Interviewer: The target is a DNA-binding ferritin-like protein from the Terrabacteria group, with this sequence: MSELTPYQAEQARSEREHHKPTAGAMIGHITSNLVIHAFKIEQARLFAKGVYSSFLQDQGKSWLKQELAFIDQLNQALLAEDDLIPTTSSAFQEFSMLTEDAANKYHNSDDQLFDLIKDFDTQLLFIKKAIALAEQEQHYGQILVLEKLYAWIKEQIALGQHFLNHEITSGLYQED

The starting minibinder is: MSEEERKELIRKIYIQLDFLDVLLDAMEDNINSKKPNEERYYQLEGFAERVIKRIEKIIKKLEQ

Predicted complex (target, then binder):
């Protein structure tokens, strides 16, 4: 077995010392996104009018229940690895990439629904990254929950896009 | 500004770096895809630009 050259050892050390997020940190972003998304769902569910209002009222209630369940499952998976868990409203706002808009409650219900679907799609970016990190760290319990959430989100995107009479990827790959 | 205030601002930059890391990975995945989506790439680039502007704003506070 040959030893690394000094330069090869330097390269290996440089890669290890390169600052990268952990699976736990990325899951903290995911749970924070879920909390913010739940507020956005509730806003749309309460204020939607017209053609899409019953879908938002009924499906939004289901989405809220499921997302709260995933927050708990992800937090238990974080706790099992002794990871840090965001727990305050200010932390959820700061750690989430999702944006809120109080004026959105007066927008058309199709725009409200599609905004929530775009948030689902954004969450997939974080979940993909978190799975990769959890694999490197061998956090198998975290991977299991993350894969379940990923699959559920894909199903919700398909459901919402079909309801909007969109192709599943419409506006998620060619948005604006 | 106090040492604690400075540490808090640096911590906020690291949060934005996590967002940027996610966005850059997605941009690379798009470029390396068998069917690259140009409009999705520019959307992701727009998100990344907003994150960079937030980092710049925080750095300006640190310089005071």
């Amino acid at each position: 077995m040959s030893e690394l050259t000094p330069y090869q050892a330097e390269q290996a050390r440089s890669e290890r010392e390169h600052h990268k997020p952990t699976a736990g940190a990325m899951i903290g972003h995911i749970t924070s996104n879920l909390v913010i998304h739940a507020f956005k769902i509730e806003q749309a569910r309460l204020f939607a009018k017209g053609v899409y209002s019953s879908f938002l009222q009924d499906q939004g209630k289901s989405w809220l229940k499921q997302e709260l369940a995933f927050i708990d499952q992800l937090n238990q998976a974080l706790l099992a690895e002794d990871d840090l868990i965001p727990t305050t409203s200010s932390a959820f706002q700061e750690f989430s990439m999702l944006t809120e808009d109080a004026a959105n409650k007066y927008h058309n219900s199709d725009d409200q629904l599609f905004d929530l679907i775009k948030d689902f799609d954004t969450q997939l970016l974080f979940i993909k990254k978190a799975i990769a990190l959890a694999e490197q760290e061998q956090h198998y319990g975290q991977i299991l929950v993350l894969e379940k959430l990923y699959a559920w989100i894909k199903e919700q995107i398909a459901l919402g896009q079909h309801f909007l009479n969109h192709e599943i990827t419409s506006g998620l790959y060619q948005e604006d | 500004m106090s040492e604690e205030e400075r540490k808090e601002l640096i911590r906020k930059i690291y949060i934005q770096l996590d967002f940027l890391d996610v966005l850059l990975d997605a941009m690379e995945d798009n470029i390396n895809s068998k069917k690259p989506n140009e409009e999705r790439y520019y959307q992701l680039e727009g998100f990344a630009e907003r994150v960079i502007k937030r980092i710049e704003k925080i750095i300006k506070k640190l310089e005071q």

Designer: Structures and outcomes are computed rather than measured, with each effect inferred from how a prediction model rates the interface.

Interviewer: What does the first trial, Phe19Ala/Asp21Pro/Asp25Ala/Arg40Pro, do to the binder?

Designer: Phe19, on the binder's first helix, nestles against target His29, Phe95, Ser96, Met97 and Phe126. Both aspartates pair with target Lys129, and Arg40, on the second helix, with target Asp121. The variant ranks lower. The binder shifts, those salt bridges vanish, and the alanine reaches only Phe126. Lost packing and helix-breaking prolines could both contribute.

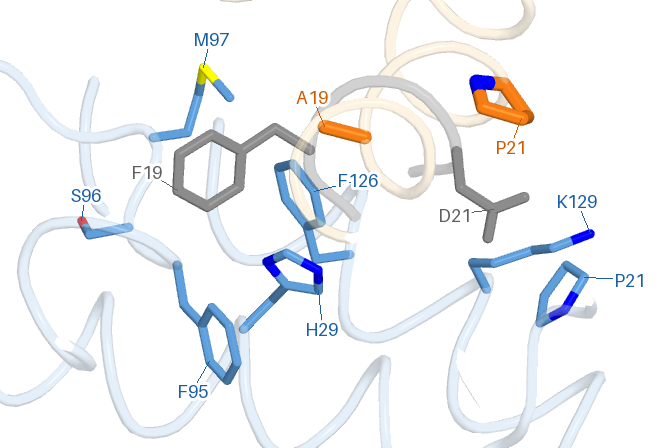
Phe19Ala and Asp21Pro near target Phe95, Phe126 and Lys129, with old side chains gray, new ones orange and target residues blue. The close-ups each come from a single predicted structure, whose polar contacts are dashed; the discussion ignores those that don't recur across predictions.

Interviewer: What about Ile15Leu/Phe19Arg/Asn37His/Gln43Lys?

Designer: Besides Phe19, the binder gives up Ile15, which rests on target Glu94 and Phe95, and two residues with little contact. Predicted affinity falls. The arginine hydrogen-bonds to the backbone of target Ser96 but loses Phe95. A charge may sit poorly in this largely nonpolar pocket.

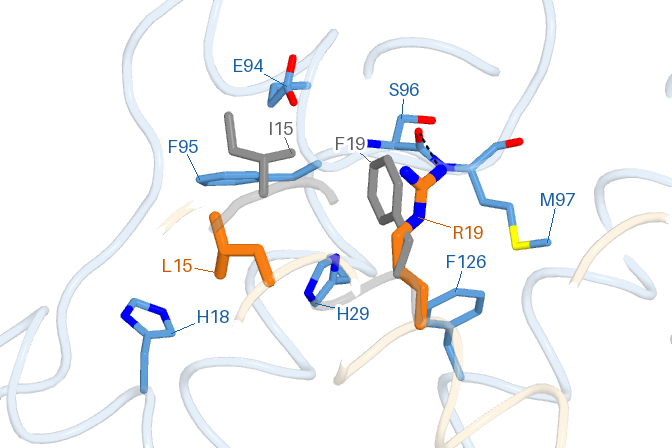
Phe19Arg and Ile15Leu beside target His18, Phe95, Ser96 and Met97.

Interviewer: And Lys12Met/Ile15Gln/Asp18Tyr/Asp29Ala?

Designer: Along the binder's first helix, Lys12 and Ile15 touch target Glu94, Asp18 hydrogen-bonds to target His29, and Asp29 pairs with target Lys128. This set is predicted to be damaging. The binder slides, bringing the glutamine and tyrosine onto target Pro21, perhaps because several anchors disappear together.

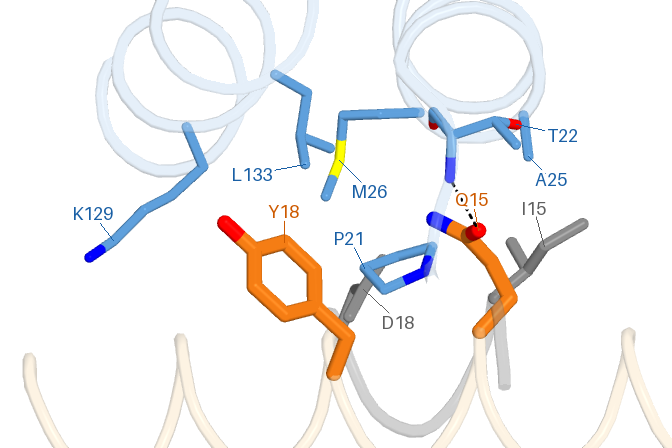
Ile15Gln and Asp18Tyr near target Pro21, Thr22 and Met26, with the old binder laid onto the new pose.

Interviewer: How does Asp25Ala/Ala26Ile fare?

Designer: Binder Asp25 forms a salt bridge with target Lys129, and Ala26 lies against target Leu125. The pair is predicted to diminish binding. The isoleucine also reaches target Phe126 and Lys129, but the bridge goes and the binder moves. The extra bulk may not fit the original arrangement.

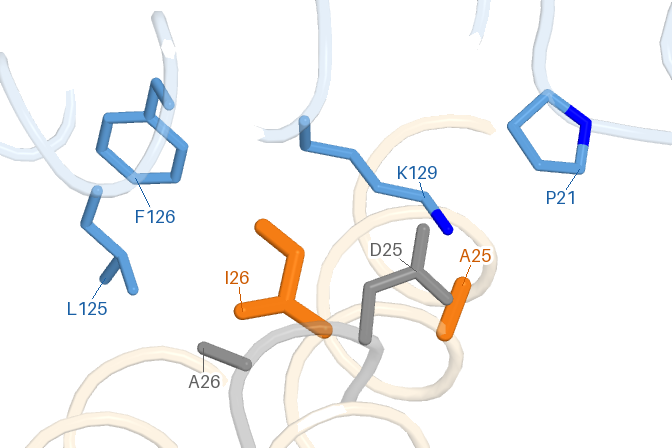
Ala26Ile and Asp25Ala beside target Leu125, Phe126 and Lys129.

Interviewer: What happens with Phe19Tyr/Asp29Ser?

Designer: Binder Phe19 fills the pocket by target Met97, while Asp29 pairs with target Lys128. Predicted affinity falls sharply. The tyrosine hydrogen-bonds to the target backbone from Glu94 to Ser96, but the serine has no steady partner. Those bonds may not repay the cost of burying a hydroxyl and losing a salt bridge.

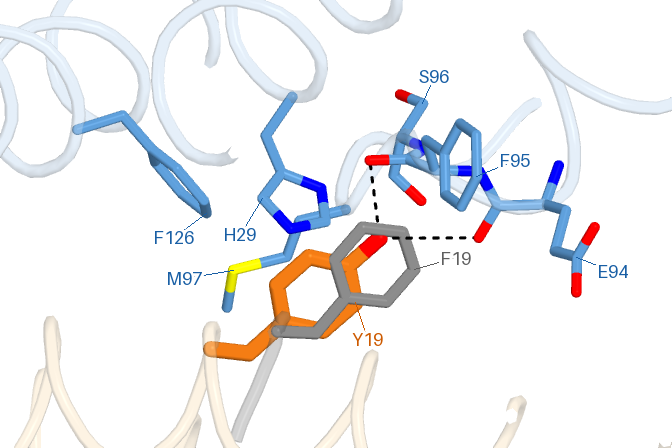
Phe19Tyr among target His29, Glu94, Phe95, Ser96 and Met97.

Interviewer: And Lys12Arg/Asp21Glu?

Designer: Binder Lys12 leans on target Glu94, and Asp21 pairs with target Lys129. The substitutions are predicted to be tolerated, ranking about level, so the starting design remains the best design so far. The arginine forms a salt bridge with Glu94 and the glutamate keeps the one with Lys129. Preserving both charges probably explains the similarity.

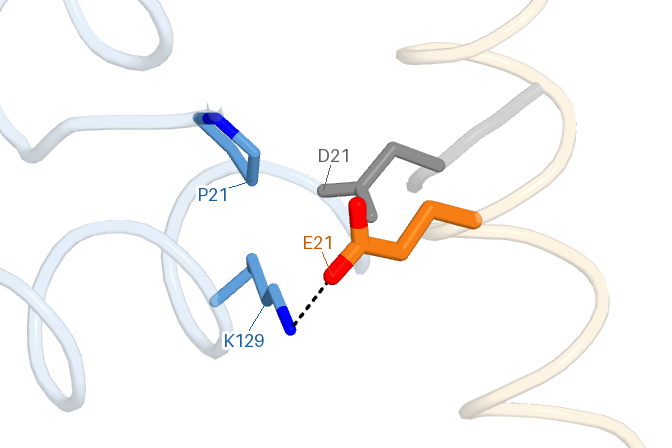
Asp21Glu with target Pro21 and Lys129.

Interviewer: What comes of Lys12Thr/Leu23Lys/Asp29Asn/Glu39Ile?

Designer: Binder Lys12, Leu23 and Asp29 meet target Glu94, Met97 and Lys128 respectively, while Glu39 has no steady partner. This variant ranks far lower. It cannot be placed reliably on the target, so no contacts explain the result. A charged lysine facing Met97 is one suspect.

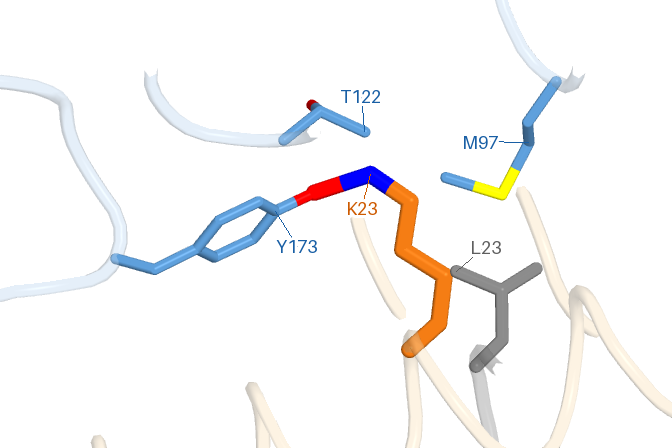
Leu23Lys with target Met97, Thr122 and Tyr173.

Interviewer: How about Asp21Gln/Val22Phe?

Designer: Binder Asp21 pairs with target Lys129, and Val22 sits among target Met26, Leu125, Phe126 and Lys129. The result is inferior by the score. The phenylalanine keeps the same neighbours, but the binder shifts and the glutamine loses contact. The ring may be too large for this site.

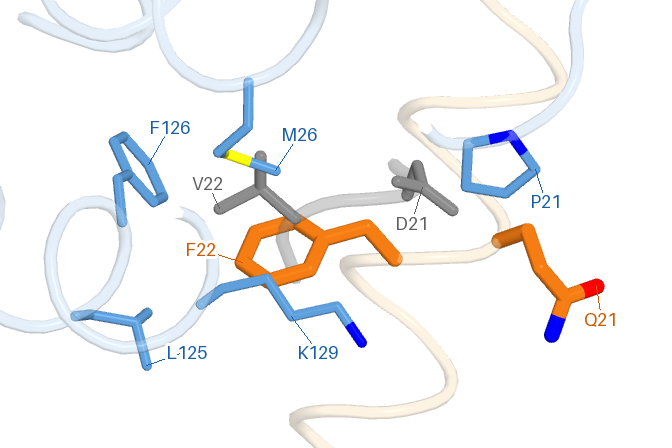
Val22Phe and Asp21Gln near target Met26, Leu125, Phe126 and Lys129.

Interviewer: What does Leu17Lys/Phe47Leu do?

Designer: Binder Leu17 makes no steady contact, and Phe47, on the second helix, only grazes target Met97. The pair is predicted to boost binding and becomes the best design so far. The new leucine settles against target Met97 and Tyr173, the lysine stays off the interface, and binder Asp21 loses its salt bridge. A better fit at position 47 is plausible, though neither substitution is tested alone.

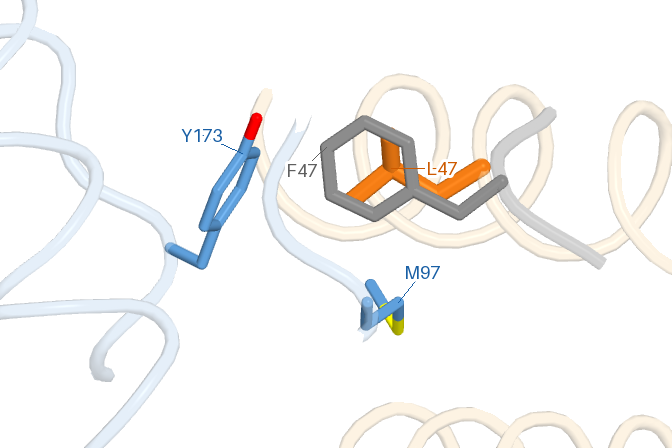
Phe47Leu beside target Met97 and Tyr173.

Interviewer: From there, what about Arg40His/Leu47Lys?

Designer: Binder Arg40 now lies along target Leu172 and Tyr173 and pairs with target Asp176, while Leu47 has the contacts just described. Predicted affinity is essentially unchanged, and neither substitution is kept. The histidine retains Leu172 and Tyr173, but the lysine merely brushes target Thr122. Leucine's packing may therefore be dispensable, and the earlier gain could owe more to removing phenylalanine or to binder Lys17.

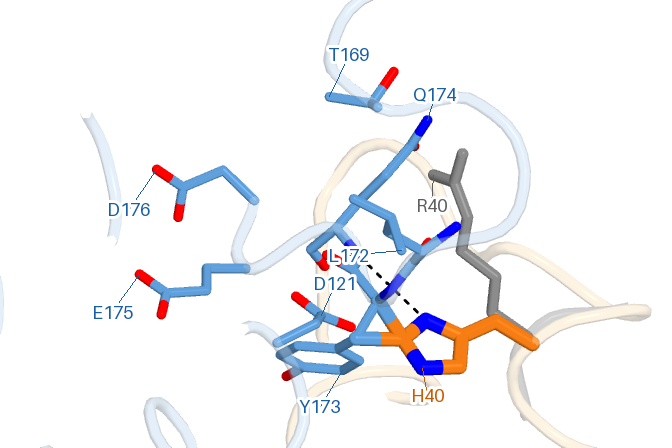
Arg40His near target Leu172, Tyr173 and Asp176.

Interviewer: And Phe19Trp/Ser33Tyr?

Designer: Binder Phe19 still spans the pocket from target His29 to Met97, and Ser33, in the binder's loop, has no steady partner. The design ranks lower. The tyrosine reaches target Glu175 and Asp176, but the tryptophan loses His29, suggesting that the larger ring fits awkwardly.

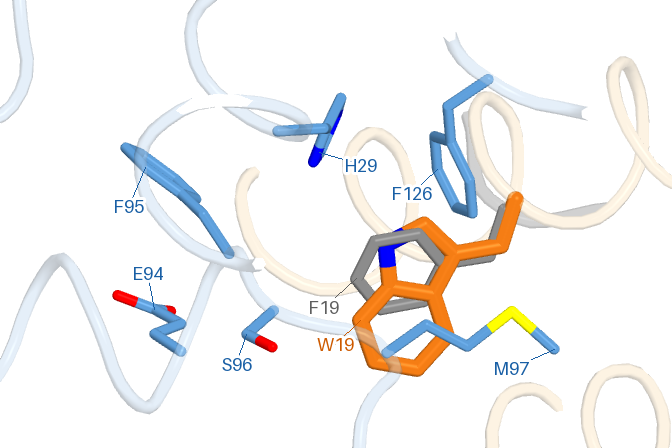
Phe19Trp among target His29, Phe95, Met97 and Phe126.

Interviewer: What follows from Lys12Arg/Glu39Phe/Gln43Leu/Arg50Ile?

Designer: Binder Lys12 skims target Glu94, Glu39 has no steady partner, Gln43 rests on target Tyr173, and Arg50 just reaches target Met97 and Thr99. The set is predicted to be advantageous, and all four carry forward. The arginine forms a salt bridge with Glu94, while the phenylalanine meets target Gly171, the leucine Leu172 and Tyr173, and the isoleucine Thr99. Since Lys12Arg appears earlier in a neutral trial, the more nonpolar second helix is the likelier cause.

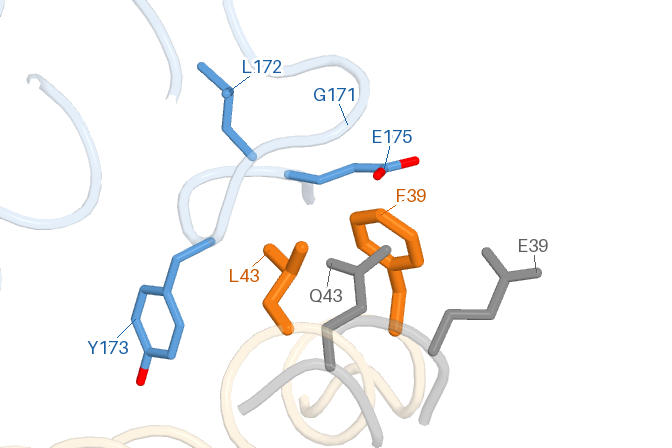
Gln43Leu and Glu39Phe beside target Gly171, Leu172 and Tyr173.

Interviewer: How does Tyr14Thr/Arg54Phe compare?

Designer: Binder Tyr14 lies against target His18 and His19, hydrogen-bonding to the latter, and Arg54 bonds to the backbone of target Ser96 and Leu98. The pair is predicted to be severely damaging, and no dependable arrangement emerges. Threonine lacks tyrosine's reach and a phenyl ring cannot replace those hydrogen bonds, so either could be responsible.

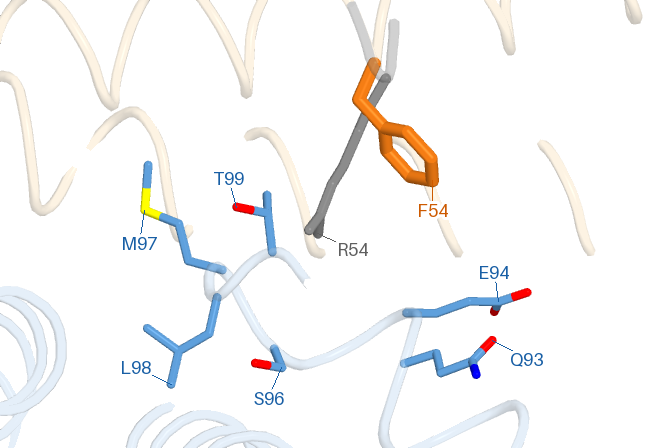
Arg54Phe near target Ser96 and Leu98, with the variant laid onto the earlier design's pose.

Interviewer: What about Asp25Glu/Ala26Ser/Phe39Asp/Leu43Arg?

Designer: Binder Asp25 pairs with target Lys129, Ala26 touches target Leu125 and Tyr173, and Phe39 and Leu43 cover the target loop from Gly171 to Tyr173. Predicted affinity falls steeply. The glutamate keeps its bridge, but the serine makes little contact, the aspartate has no steady partner, and the arginine turns to target Asp121. That new salt bridge apparently cannot replace the nonpolar packing on the loop.

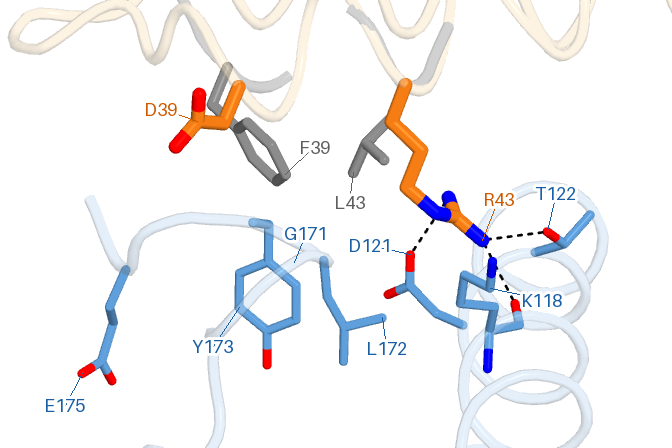
Leu43Arg and Phe39Asp with target Asp121, Gly171, Leu172 and Tyr173.

Interviewer: And Tyr14Leu/Ile15Val/Phe19Gln/Val22Ile?

Designer: Binder Tyr14 bonds to target His19, Ile15 touches target His29, Glu94 and Phe95, and Phe19 and Val22 share target Phe126. This variant is far inferior by the score. Much of the packing survives, but the His19 hydrogen bond goes, and the glutamine bonds to the backbone of target Phe95 and Ser96. A polar group in the pocket may again be costly, though four substitutions blur the cause.

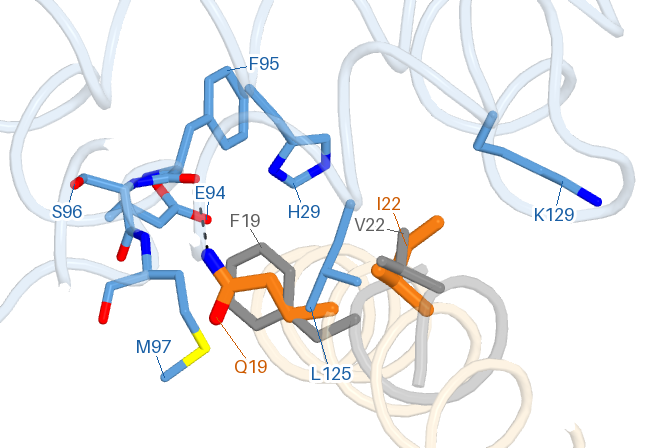
Phe19Gln and Val22Ile near target Phe95, Ser96, Met97 and Leu125.

Interviewer: What happens with Phe19Ile/Asn37Ser?

Designer: Binder Phe19 contacts target His29, Phe95, Ser96, Met97 and Phe126, while Asn37, in the binder's loop, has no steady partner. Predicted affinity rises, and both substitutions are kept. The isoleucine retains His29, Met97 and Phe126, and binder Gln16 gains a hydrogen bond to the backbone of target Glu94. A compact nonpolar side chain may let the helix seat better. The serine makes no steady contact, though an indirect effect is possible.

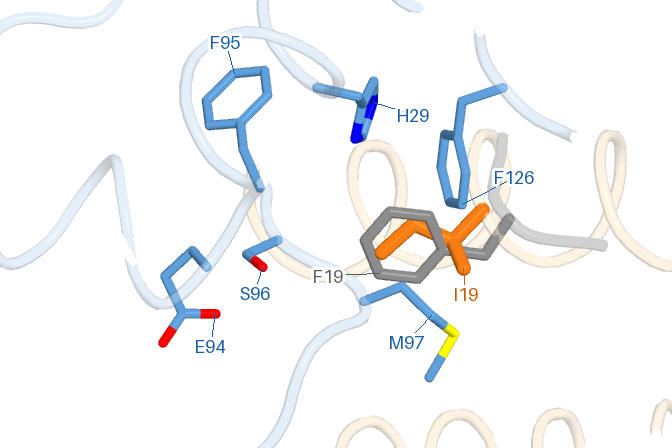
Phe19Ile among target His29, Glu94, Met97 and Phe126.

Interviewer: Which design is best overall?

Designer: That one, carrying Lys12Arg/Leu17Lys/Phe19Ile/Asn37Ser/Glu39Phe/Gln43Leu/Phe47Leu/Arg50Ile. It ranks far higher than the start, and its interface is predicted with confidence.

Its sequence is: MSEEERKELIRRIYIQKDILDVLLDAMEDNINSKKPSEFRYYLLEGLAEIVIKRIEKIIKKLEQ

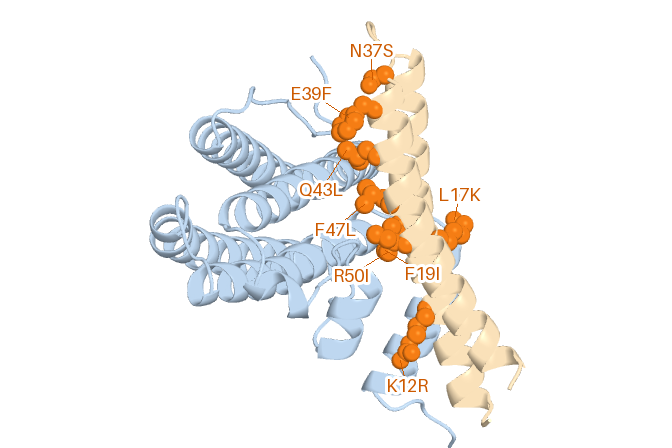
The whole final complex, with the target pale blue, the binder pale orange and side chains that differ from the start as orange spheres.

Interviewer: So what does this target want from a binder?

Designer: The predictions favor a nonpolar stripe of modestly sized side chains on the binder's first helix: Ile15 against target Phe95, Ile19 against Met97 and Phe126, and Val22 and Ala26 against Leu125. Polar anchors flank it, with binder Tyr14 and Asp18 hydrogen-bonding to target His19 and His29, and binder Asp25 and Asp29 pairing with target Lys129 and Lys128.

On the second helix, they favor nonpolar residues at 39 and 43 for the target's Gly171 to Tyr173 loop and at 50 for its Met97 and Thr99, with binder Arg54 reaching the backbone of target Ser96. Binder positions 40 and 47 seem more forgiving.

They disfavor designs with alanine, tryptophan, or a polar or charged side chain at binder position 19, extra bulk at 22 or 26, lysine at 23, or proline within the helices. Because the substitutions come in groups, each of these preferences is an inference. Across the trials, a new hydrogen bond or salt bridge does not ensure better predicted binding, especially when nonpolar packing is lost along the way.